The target is a LysM domain-containing protein from Selenomonadaceae, possibly a single domain of it.

Target sequence: MVGIAAISIGLTSRPAADTHLVEITYTVQPGDTWWSIVEHFRDMDADDRYIFDYKHEMEQLNGGIDTGNLTPGQTLRIQYRAKN

Starting nanobody, numbered sequentially rather than by an antibody scheme: EVQLVESGGGLVEAGGSLRLSCVASGLTFSDYFLAWFRQVPGQEREFVSHISPSGRHTYYADSVKGRFTISRDNAKNAMYLQMNELKPDDTAVYYCAAIDPDLDSSRPEEGYDFWGQGTQVTVSS

A model of the two together, with the target as the first chain:
């Protein structure tokens, strides 16, 4: 399903045309794990992305976060696409 | 101490169905991403399907999409694979696997920490 011609700027780019990007700052809650956070926001993502790809993108967004050692009160950047 | 035990394999005619089970001891499945893999002698192990800790996110190899259904029952510490419309090409040893949910990898086929010993599925034409 992913486009092969992603090399062409602007033409083969098929961002979800009927969606828009949402970015939030999420505050880690007691009891959160990285997967519980990722699954939660993946459920909201309109692109229906493979969960491991979504997880990787969120890890990159947060600059190599230590996913095994989240601290309550820590803030994370989270993105997902929402329907228009 | 940790054991994953597959069952439900066997001989079945093409077009038939089988339901595989995997039950764990020494490990609480509800904390883990779980998967089925299969292997034909002389070939590399092939990803079949996986399911997230909550059970809400499932994924399938293209070769089995629409025919196989992965599920889990965390209360029974078990995972299942319902295999319908079986083909001779589905003949393989099927393995249950578990991955630590905190694994920092975008490639689930690597980094599975626990594996069962496998159950043979043979589909005759």
């Amino acid at each position: 399903m992913v486009g092969i011609a992603a090399i062409s700027i602007g033409l083969t780019s098929r961002p979800a045309a009927d969606t828009h990007l949402v970015e939030i700052t999420y505050t880690v809650q007691p009891g959160d794990t990285w997967w519980s956070i990722v699954e939660h926001f993946r459920d909201m993502d309109a692109d229906d992305r493979y969960i491991f790809d979504y997880k990787h993108e969120m890890e990159q967004l947060n600059g190599g976060i230590d996913t095994g050692n989240l601290t309550p009160g820590q803030t994370l950047r989270i993105q997902y696409r929402a329907k228009n | 101490e940790v054991q994953l035990v597959e069952s439900g394999g066997g001989l079945v005619e093409a077009g038939g169905s089988l339901r595989l089970s995997c039950v764990a001891s020494g490990l609480t499945f509800s904390d883990y991403f779980l998967a089925w893999f299969r292997q034909v002698p002389g070939q590399e192990r092939e990803f079949v399907s996986h399911i997230s800790p909550s059970g809400r996110h499932t994924y399938y190899a293209d070769s089995v999409k629409g025919r196989f259904t992965i599920s889990r029952d965390n209360a029974k510490n078990a995972m299942y694979l319902q295999m319908n419309e079986l083909k001779p090409d589905d003949t393989a040893v099927y393995y249950c696997a578990a991955i630590d949910p905190d694994l920092d990898s975008s490639r689930p086929e690597e980094g599975y920490d626990f594996w069962g010993q496998g159950t043979q599925v043979t589909v005759s034409s």

All structures and outcomes here are computed, so every statement about binding is a prediction and not a measurement.

## Round 1: CDR2 and CDR3

Might the P53W+D100N+D104Y+S105N variant be expected to bind the target more poorly?

Result: Yes, poorer binding is expected. Neither this variant nor the starting design settles into a reliable pose, so contacts cannot explain the difference. The starting design remains the parent, the design against which the next mutations are judged.

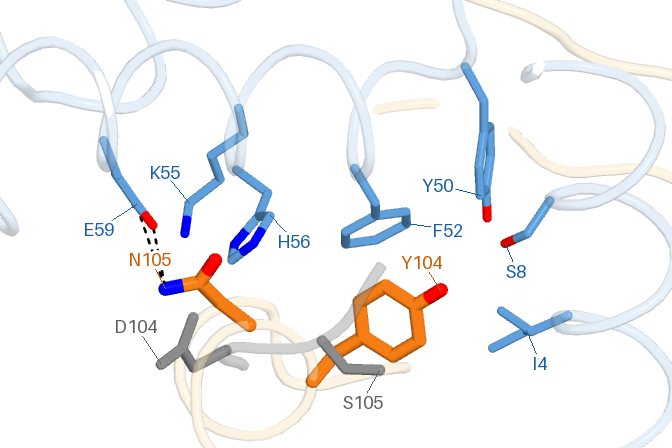
D104Y+S105N near target Y50, F52, K55 and H56, with the parent overlaid on the variant's pose (old side chains gray, new ones orange, target residues blue). Each close-up shows one of several predicted models, with close polar atoms joined by dashes; the text goes by what most predictions agree on, which may be fewer bonds.

## Round 2: CDR1 and CDR3

True or false: relative to the parent, F33V+D102K+S105D+S106G would favor binding.

Result: True; binding is predicted to improve, and a credible pose appears. Binder V33 rests against target W35 and F52, a plausible hydrophobic fit between a small branched side chain and aromatic rings. The CDR3 mutations only graze the target: K102 at G68, D105 at K55, and G106 at F52 and K55. Credit cannot be divided among the four, and all are carried forward.

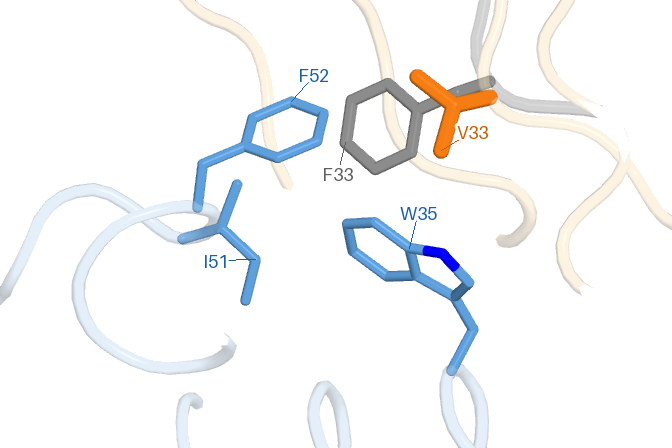
F33V beside target W35, I51 and F52.

## Round 3: Positions 53, 56, 59 and 101

Does binding survive P53W+R56V+Y59L+P101A intact?

Result: No, it is predicted to weaken greatly, and the pose becomes uncertain. In the parent, P53 and P101 lie against target W35, and R56 forms a salt bridge with target D43. Binder Y59 hydrogen bonds to the backbone of target R49 and I51 and leans on Y50 and I51. Valine and leucine cannot supply those polar side-chain interactions, which may contribute to the loss. The parent stays.

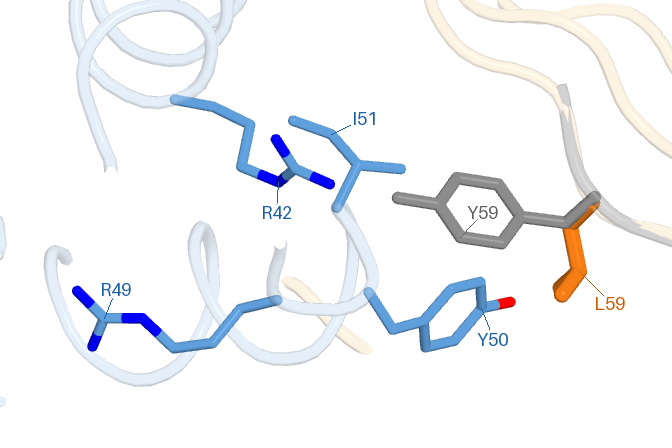
Y59L overlaid on the parent's pose, near target R42, R49, Y50 and I51.

## Round 4: Positions 53, 56, 59 and 99

Sort P53I+R56H+Y59R+I99V into one of three bins: stronger binder, weaker binder, or no change.

Result: Much weaker binder, by prediction, with no dependable pose. Binder I99 has no lasting contact in the parent, so suspicion falls on the CDR2 mutations. Histidine, shorter than arginine and mostly uncharged, is an unlikely substitute in the salt bridge to target D43. The set is dropped.

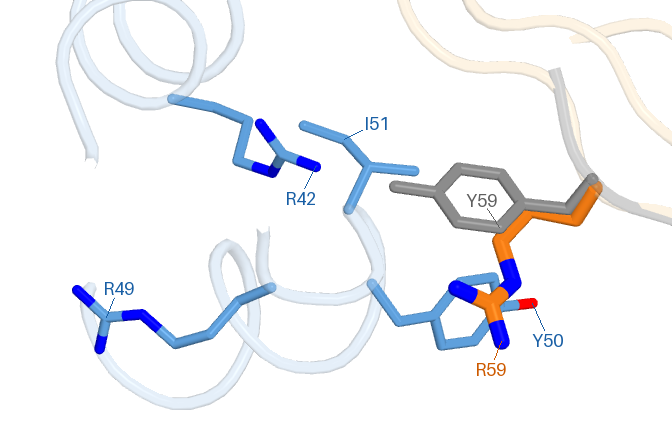
Y59R overlaid on the parent's pose, near target R42, R49, Y50 and I51.

## Round 5: Positions 108 and 113

Might the P108I+D113L variant be expected to bind more poorly?

Result: No; it should bind far better. Binder P108 sits against target F52 in the parent, yet neither I108 nor L113 keeps a steady contact. Instead the pose shifts: binder D105 gains a hydrogen bond to target Y50, while binder D104 loses its salt bridge to target K55. The benefit seems indirect, perhaps through a change in the shape of CDR3. This variant becomes the parent.

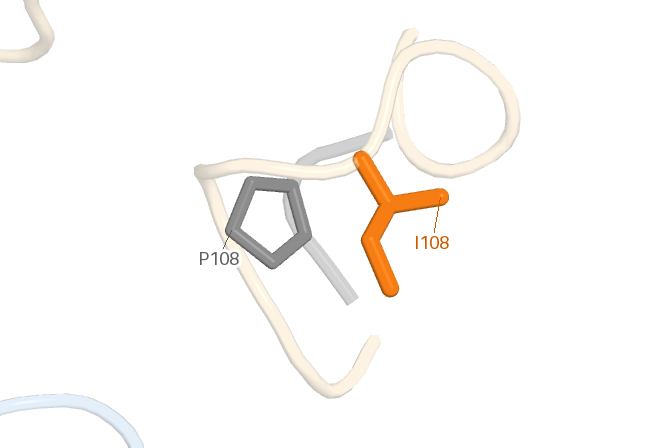
P108I with the parent overlaid on the variant's pose, and no target residue close enough to draw.

## Round 6: Position 101

True or false: relative to the parent, P101K would favor binding.

Result: False; it is predicted to disfavor binding strongly, and no reliable pose remains. Binder P101 only brushes target W35 and K55, so lost contacts explain little. Proline's rigidity may matter to this version of the loop, or a lysine beside binder K102 may crowd positive charge near target K55. The mutation is dropped.

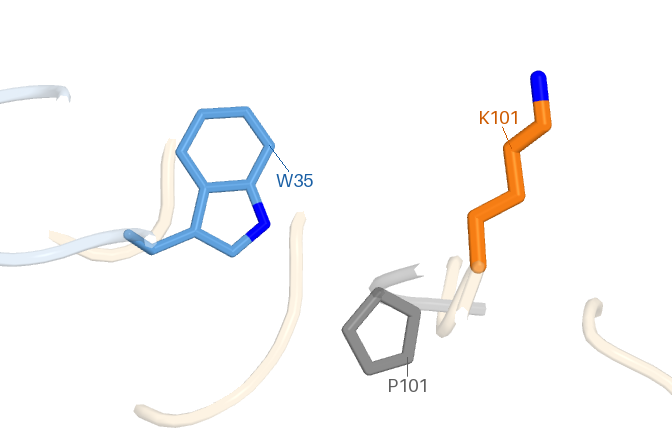
P101K overlaid on the parent's pose, near target W35.

## Round 7: Positions 53 and 106

Does binding survive P53Q+G106V intact?

Result: No, it weakens sharply in the prediction, and the pose is unresolved. In the parent, P53 offers a nonpolar ring to target W35, and the G106 backbone hydrogen bonds to target Y50. Glutamine makes the first site more polar, while valine restricts a backbone that glycine leaves free. Either could be responsible, and neither is kept.

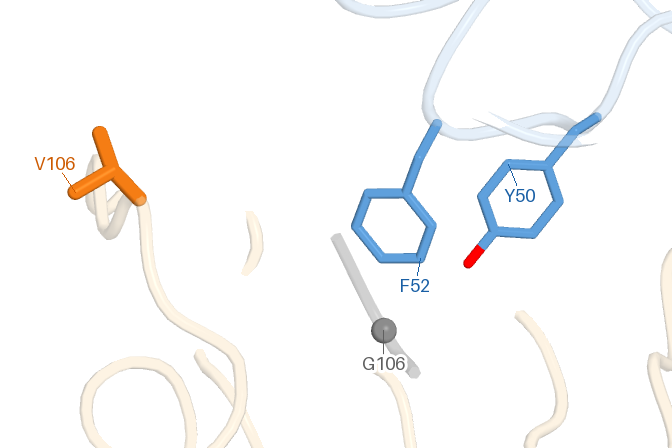
G106V overlaid on the parent's pose, near target Y50 and F52.

## Round 8: Position 99

Sort I99G into one of three bins: stronger binder, weaker binder, or no change.

Result: Stronger binder, as modelled. In this parent, I99 presses on target F52, whereas G99 has no persistent contact. Removing a hydrophobic contact therefore comes with a gain that the contacts alone do not explain. Glycine may free space or let CDR3 settle more comfortably around target F52. I99G is carried forward.

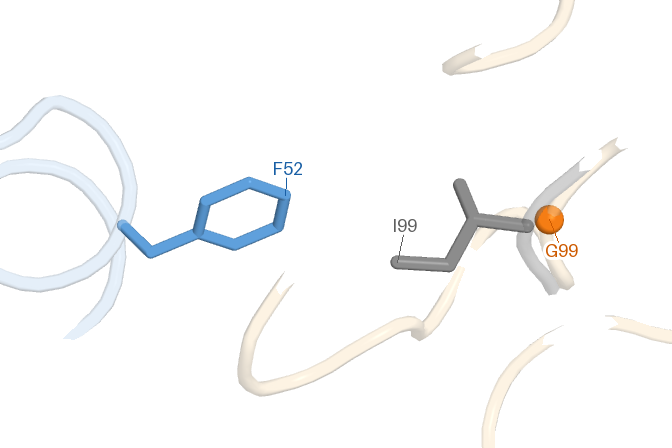
I99G beside target F52.

## Round 9: Positions 50, 56, 59 and 105

Might the H50N+R56Q+Y59N+D105F variant be expected to bind more poorly?

Result: Yes, far poorer binding is expected, with no trustworthy pose. In the parent, H50 and D105 hydrogen bond to target Y50, H50 and Y59 lie against that ring, and H50 also meets target F52. The mutations shrink those packing surfaces, remove the carboxylate at 105, and take away the charge that binder R56 pairs with target D43. Any of these could matter. The parent stays.

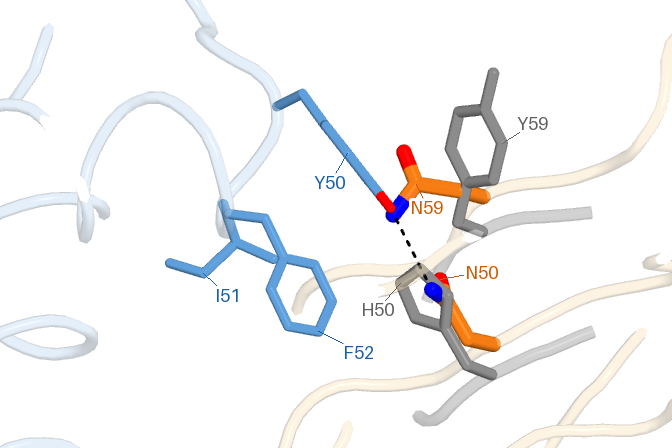
H50N+Y59N near target Y50, I51 and F52.

## Round 10: Positions 50, 59, 103 and 107

True or false: relative to the parent, H50Y+Y59R+L103S+R107K would favor binding.

Result: False; the predicted binding is much worse. The binder's new tyrosine at 50 still meets target F52 but loses histidine's contacts with target Y50. Binder R59 still touches that residue, but K107 loses arginine's packing on it and D105 its hydrogen bond. Binder S103 just grazes target H56, whereas L103 covers target F52 and bonds to K55 through its backbone.

New contacts from binder D100 to target W35 and binder P101 to target F52 evidently do not compensate. The set is dropped.

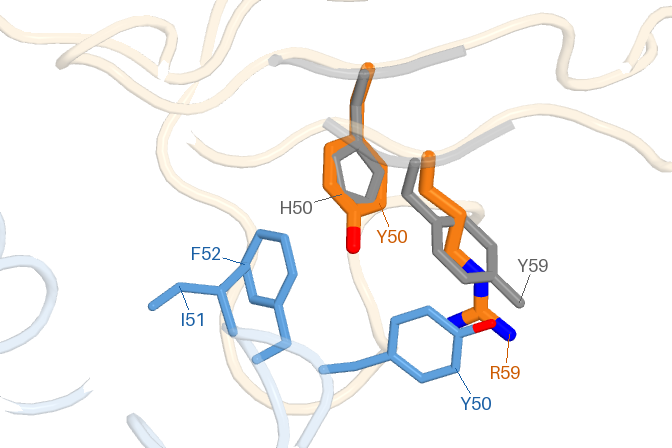
H50Y+Y59R near target Y50, I51 and F52.

## Round 11: Positions 53 and 107

Does binding survive P53Y+R107V intact?

Result: No, a large drop is predicted. Binder Y53 preserves proline's contact with target W35 and adds a hydrogen bond to the backbone of target S36. However, V107 hardly reaches target Y50, which the longer arginine lies against. That lost reach may outweigh the new bond, though losing proline could also be costly. The parent stays.

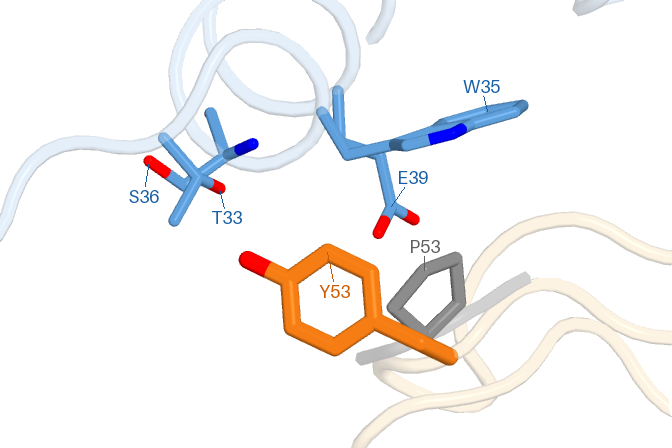
P53Y near target T33, W35, S36 and E39.

## Round 12: Positions 52, 59, 105 and 106

Sort S52I+Y59R+D105E+G106E into one of three bins: stronger binder, weaker binder, or no change.

Result: Much weaker binder, according to the model. Binder I52 touches target W35, E39, I51 and F52 but lacks serine's hydrogen bond to E39. Bonds from the binder's S54 backbone and H57 to E39 also disappear, although binder R56 gains a salt bridge there.

Binder R59 stays against target Y50, and E106 meets target F52, but E105 and R107 lose touch with Y50. The added packing apparently cannot offset these losses, and the set is dropped.

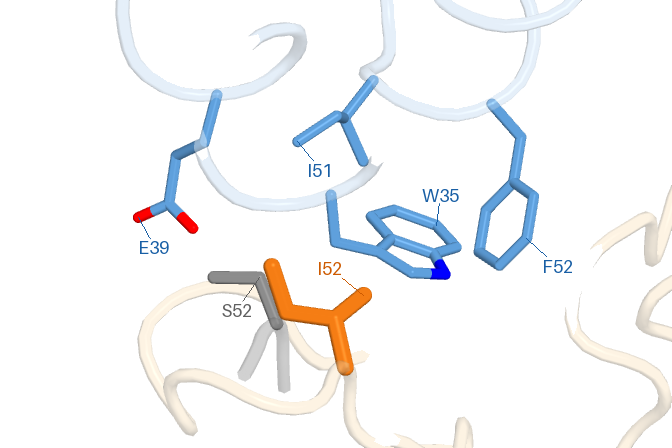
S52I among target W35, E39, I51 and F52.

## Round 13: Position 59

Might the Y59S variant be expected to bind more poorly?

Result: No; binding should be similar. Binder Y59 lies against target Y50, which S59 scarcely touches. The aromatic contact thus seems dispensable in this parent, suggesting caution about blaming position 59 for the losses in rounds 9, 10 and 12. With no gain, the parent stays.

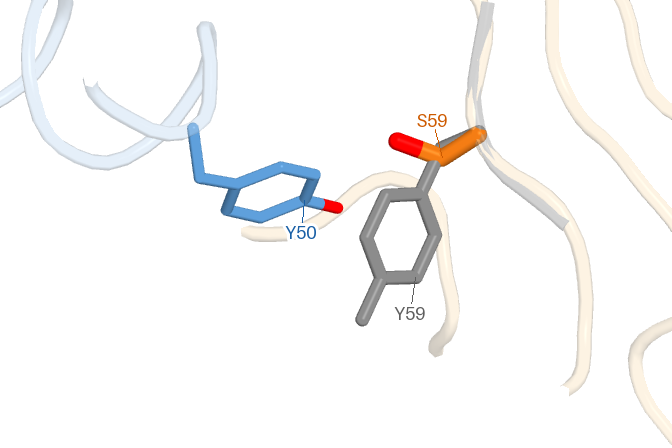
Y59S beside target Y50.

## Round 14: Positions 101 and 102

True or false: relative to the parent, P101K+K102D would favor binding.

Result: False; predicted binding is about the same. The parent's P101 skims target W35 and K55, and its K102 skims K55, D66 and T67. Now K101 bonds through its backbone to target K55 and rests on T67 and G68, while D102 has no steady partner.

P101K is tolerated here, unlike in round 6. The neighboring aspartate may balance its charge, but the parent has also acquired G99, so the cause is uncertain. The pair is not kept.

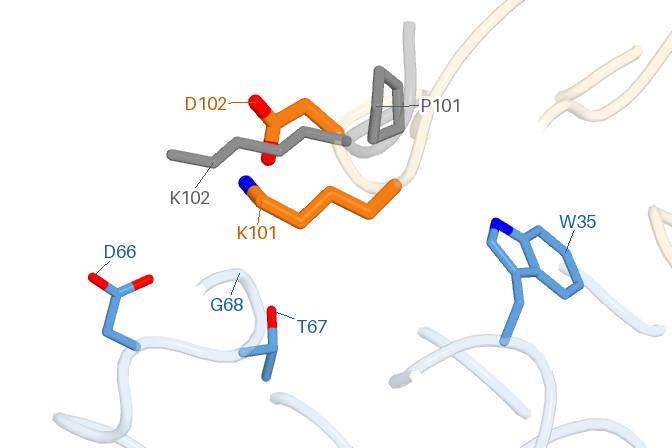
P101K+K102D near target W35, D66, T67 and G68.

## Round 15: Positions 33, 34, 102 and 109

Does binding survive V33L+L34M+K102D+E109P intact?

Result: No, it is expected to weaken greatly. Binder L33 keeps valine's contact with target F52 but loses W35, and the binder's S54 backbone no longer bonds to target E39. This is despite new contacts from binder D102 (a hydrogen bond to target T67), S52 (packing on W35) and R56 (packing and a salt bridge with E39).

Leucine may fit the aromatic pair less well. Binder positions 34 and 109 have no steady contact before or after, but could alter the binder's shape. The parent stays.

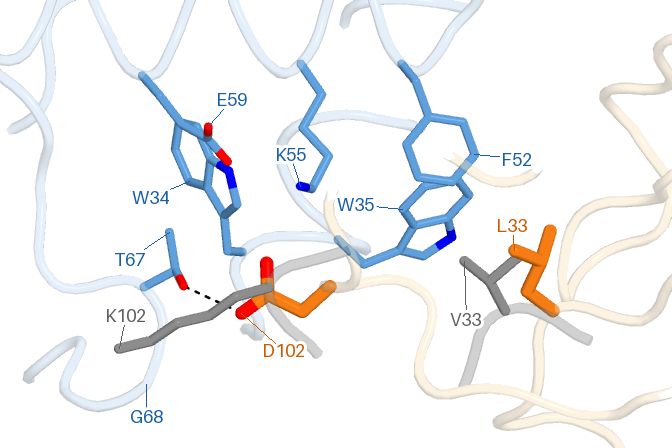
V33L+K102D near target W35, F52, K55, T67 and G68.

## Round 16: Positions 52 and 59

Sort S52D+Y59I into one of three bins: stronger binder, weaker binder, or no change.

Result: Much weaker binder, by prediction. Binder D52 touches target W35 and I51 but puts a negative charge beside target E39, where serine forms a hydrogen bond. Binder I59 maintains contact with target Y50, while binder L103 loses its backbone bond to target K55. Charge repulsion is the likeliest cause, though S52D is not tested alone. The pair is dropped.

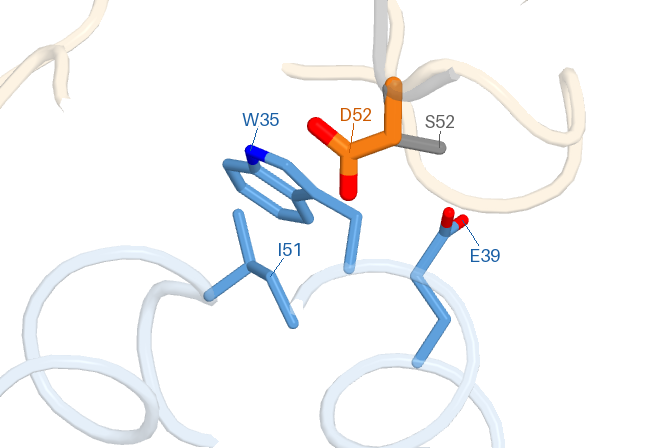
S52D near target W35, E39 and I51.

## Round 17: Positions 101 and 102

Might the P101L+K102G variant be expected to bind more poorly?

Result: No; binding should be about the same. In place of the parent's glancing contacts, L101 rests on target F52 and the G102 backbone bonds to target K55, roles that binder L103 gives up. Binder D100 adds a backbone bond to target W35, and binder D105 packs against target Y50. The loop appears to trade one set of contacts for a comparable one, and the parent stays.

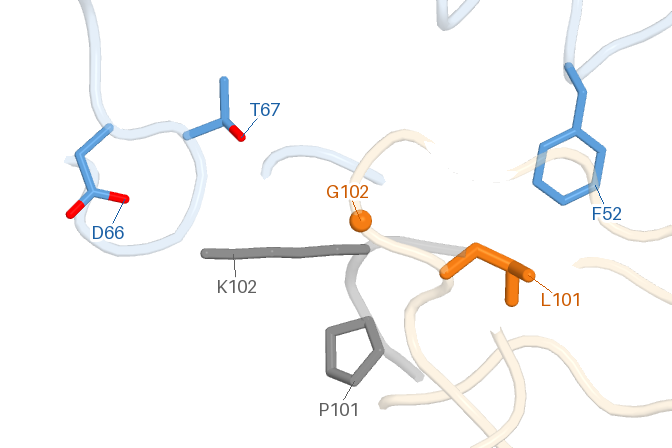
P101L+K102G near target F52, D66 and T67.

## What this target wants

The best design is the round 8 variant, F33V+I99G+D102K+S105D+S106G+P108I+D113L. It has a confidently modelled interface and is predicted to bind far better than the start.

Final sequence: EVQLVESGGGLVEAGGSLRLSCVASGLTFSDYVLAWFRQVPGQEREFVSHISPSGRHTYYADSVKGRFTISRDNAKNAMYLQMNELKPDDTAVYYCAAGDPKLDDGRIEEGYLFWGQGTQVTVSS

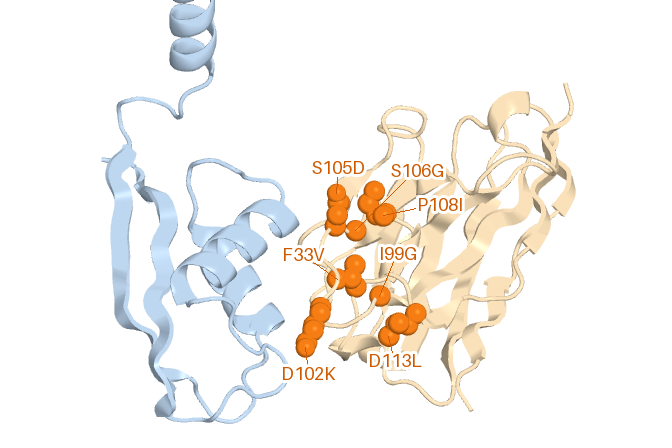
The final complex, with the target pale blue, the binder pale orange, and side chains that differ from the start as orange spheres.

The predictions favor nonpolar contact with target W35 and F52: compact V33 meets both, P53 meets W35, and L103 meets F52 while its backbone bonds to target K55. At target Y50, they favor hydrogen-bonding side chains at binder H50 and D105, with the long R107 alongside. The acidic helix surface calls for donors and positive charge: binder S52, S54 and H57 bond to target E39, while H57 and R56 engage D43.

Small or noncontacting residues also count. The predictions favor glycine at binder position 99 and the I108+L113 pair, probably for their effects on CDR3 shape, and tolerate some changes at 59, 101 and 102.

They argue against an acid or a bulky hydrophobe at binder position 52, replacing P53 or R56, and stripping contacts from target Y50 wholesale, although these warnings rest on combined mutations. P101K without a compensating change also looks risky.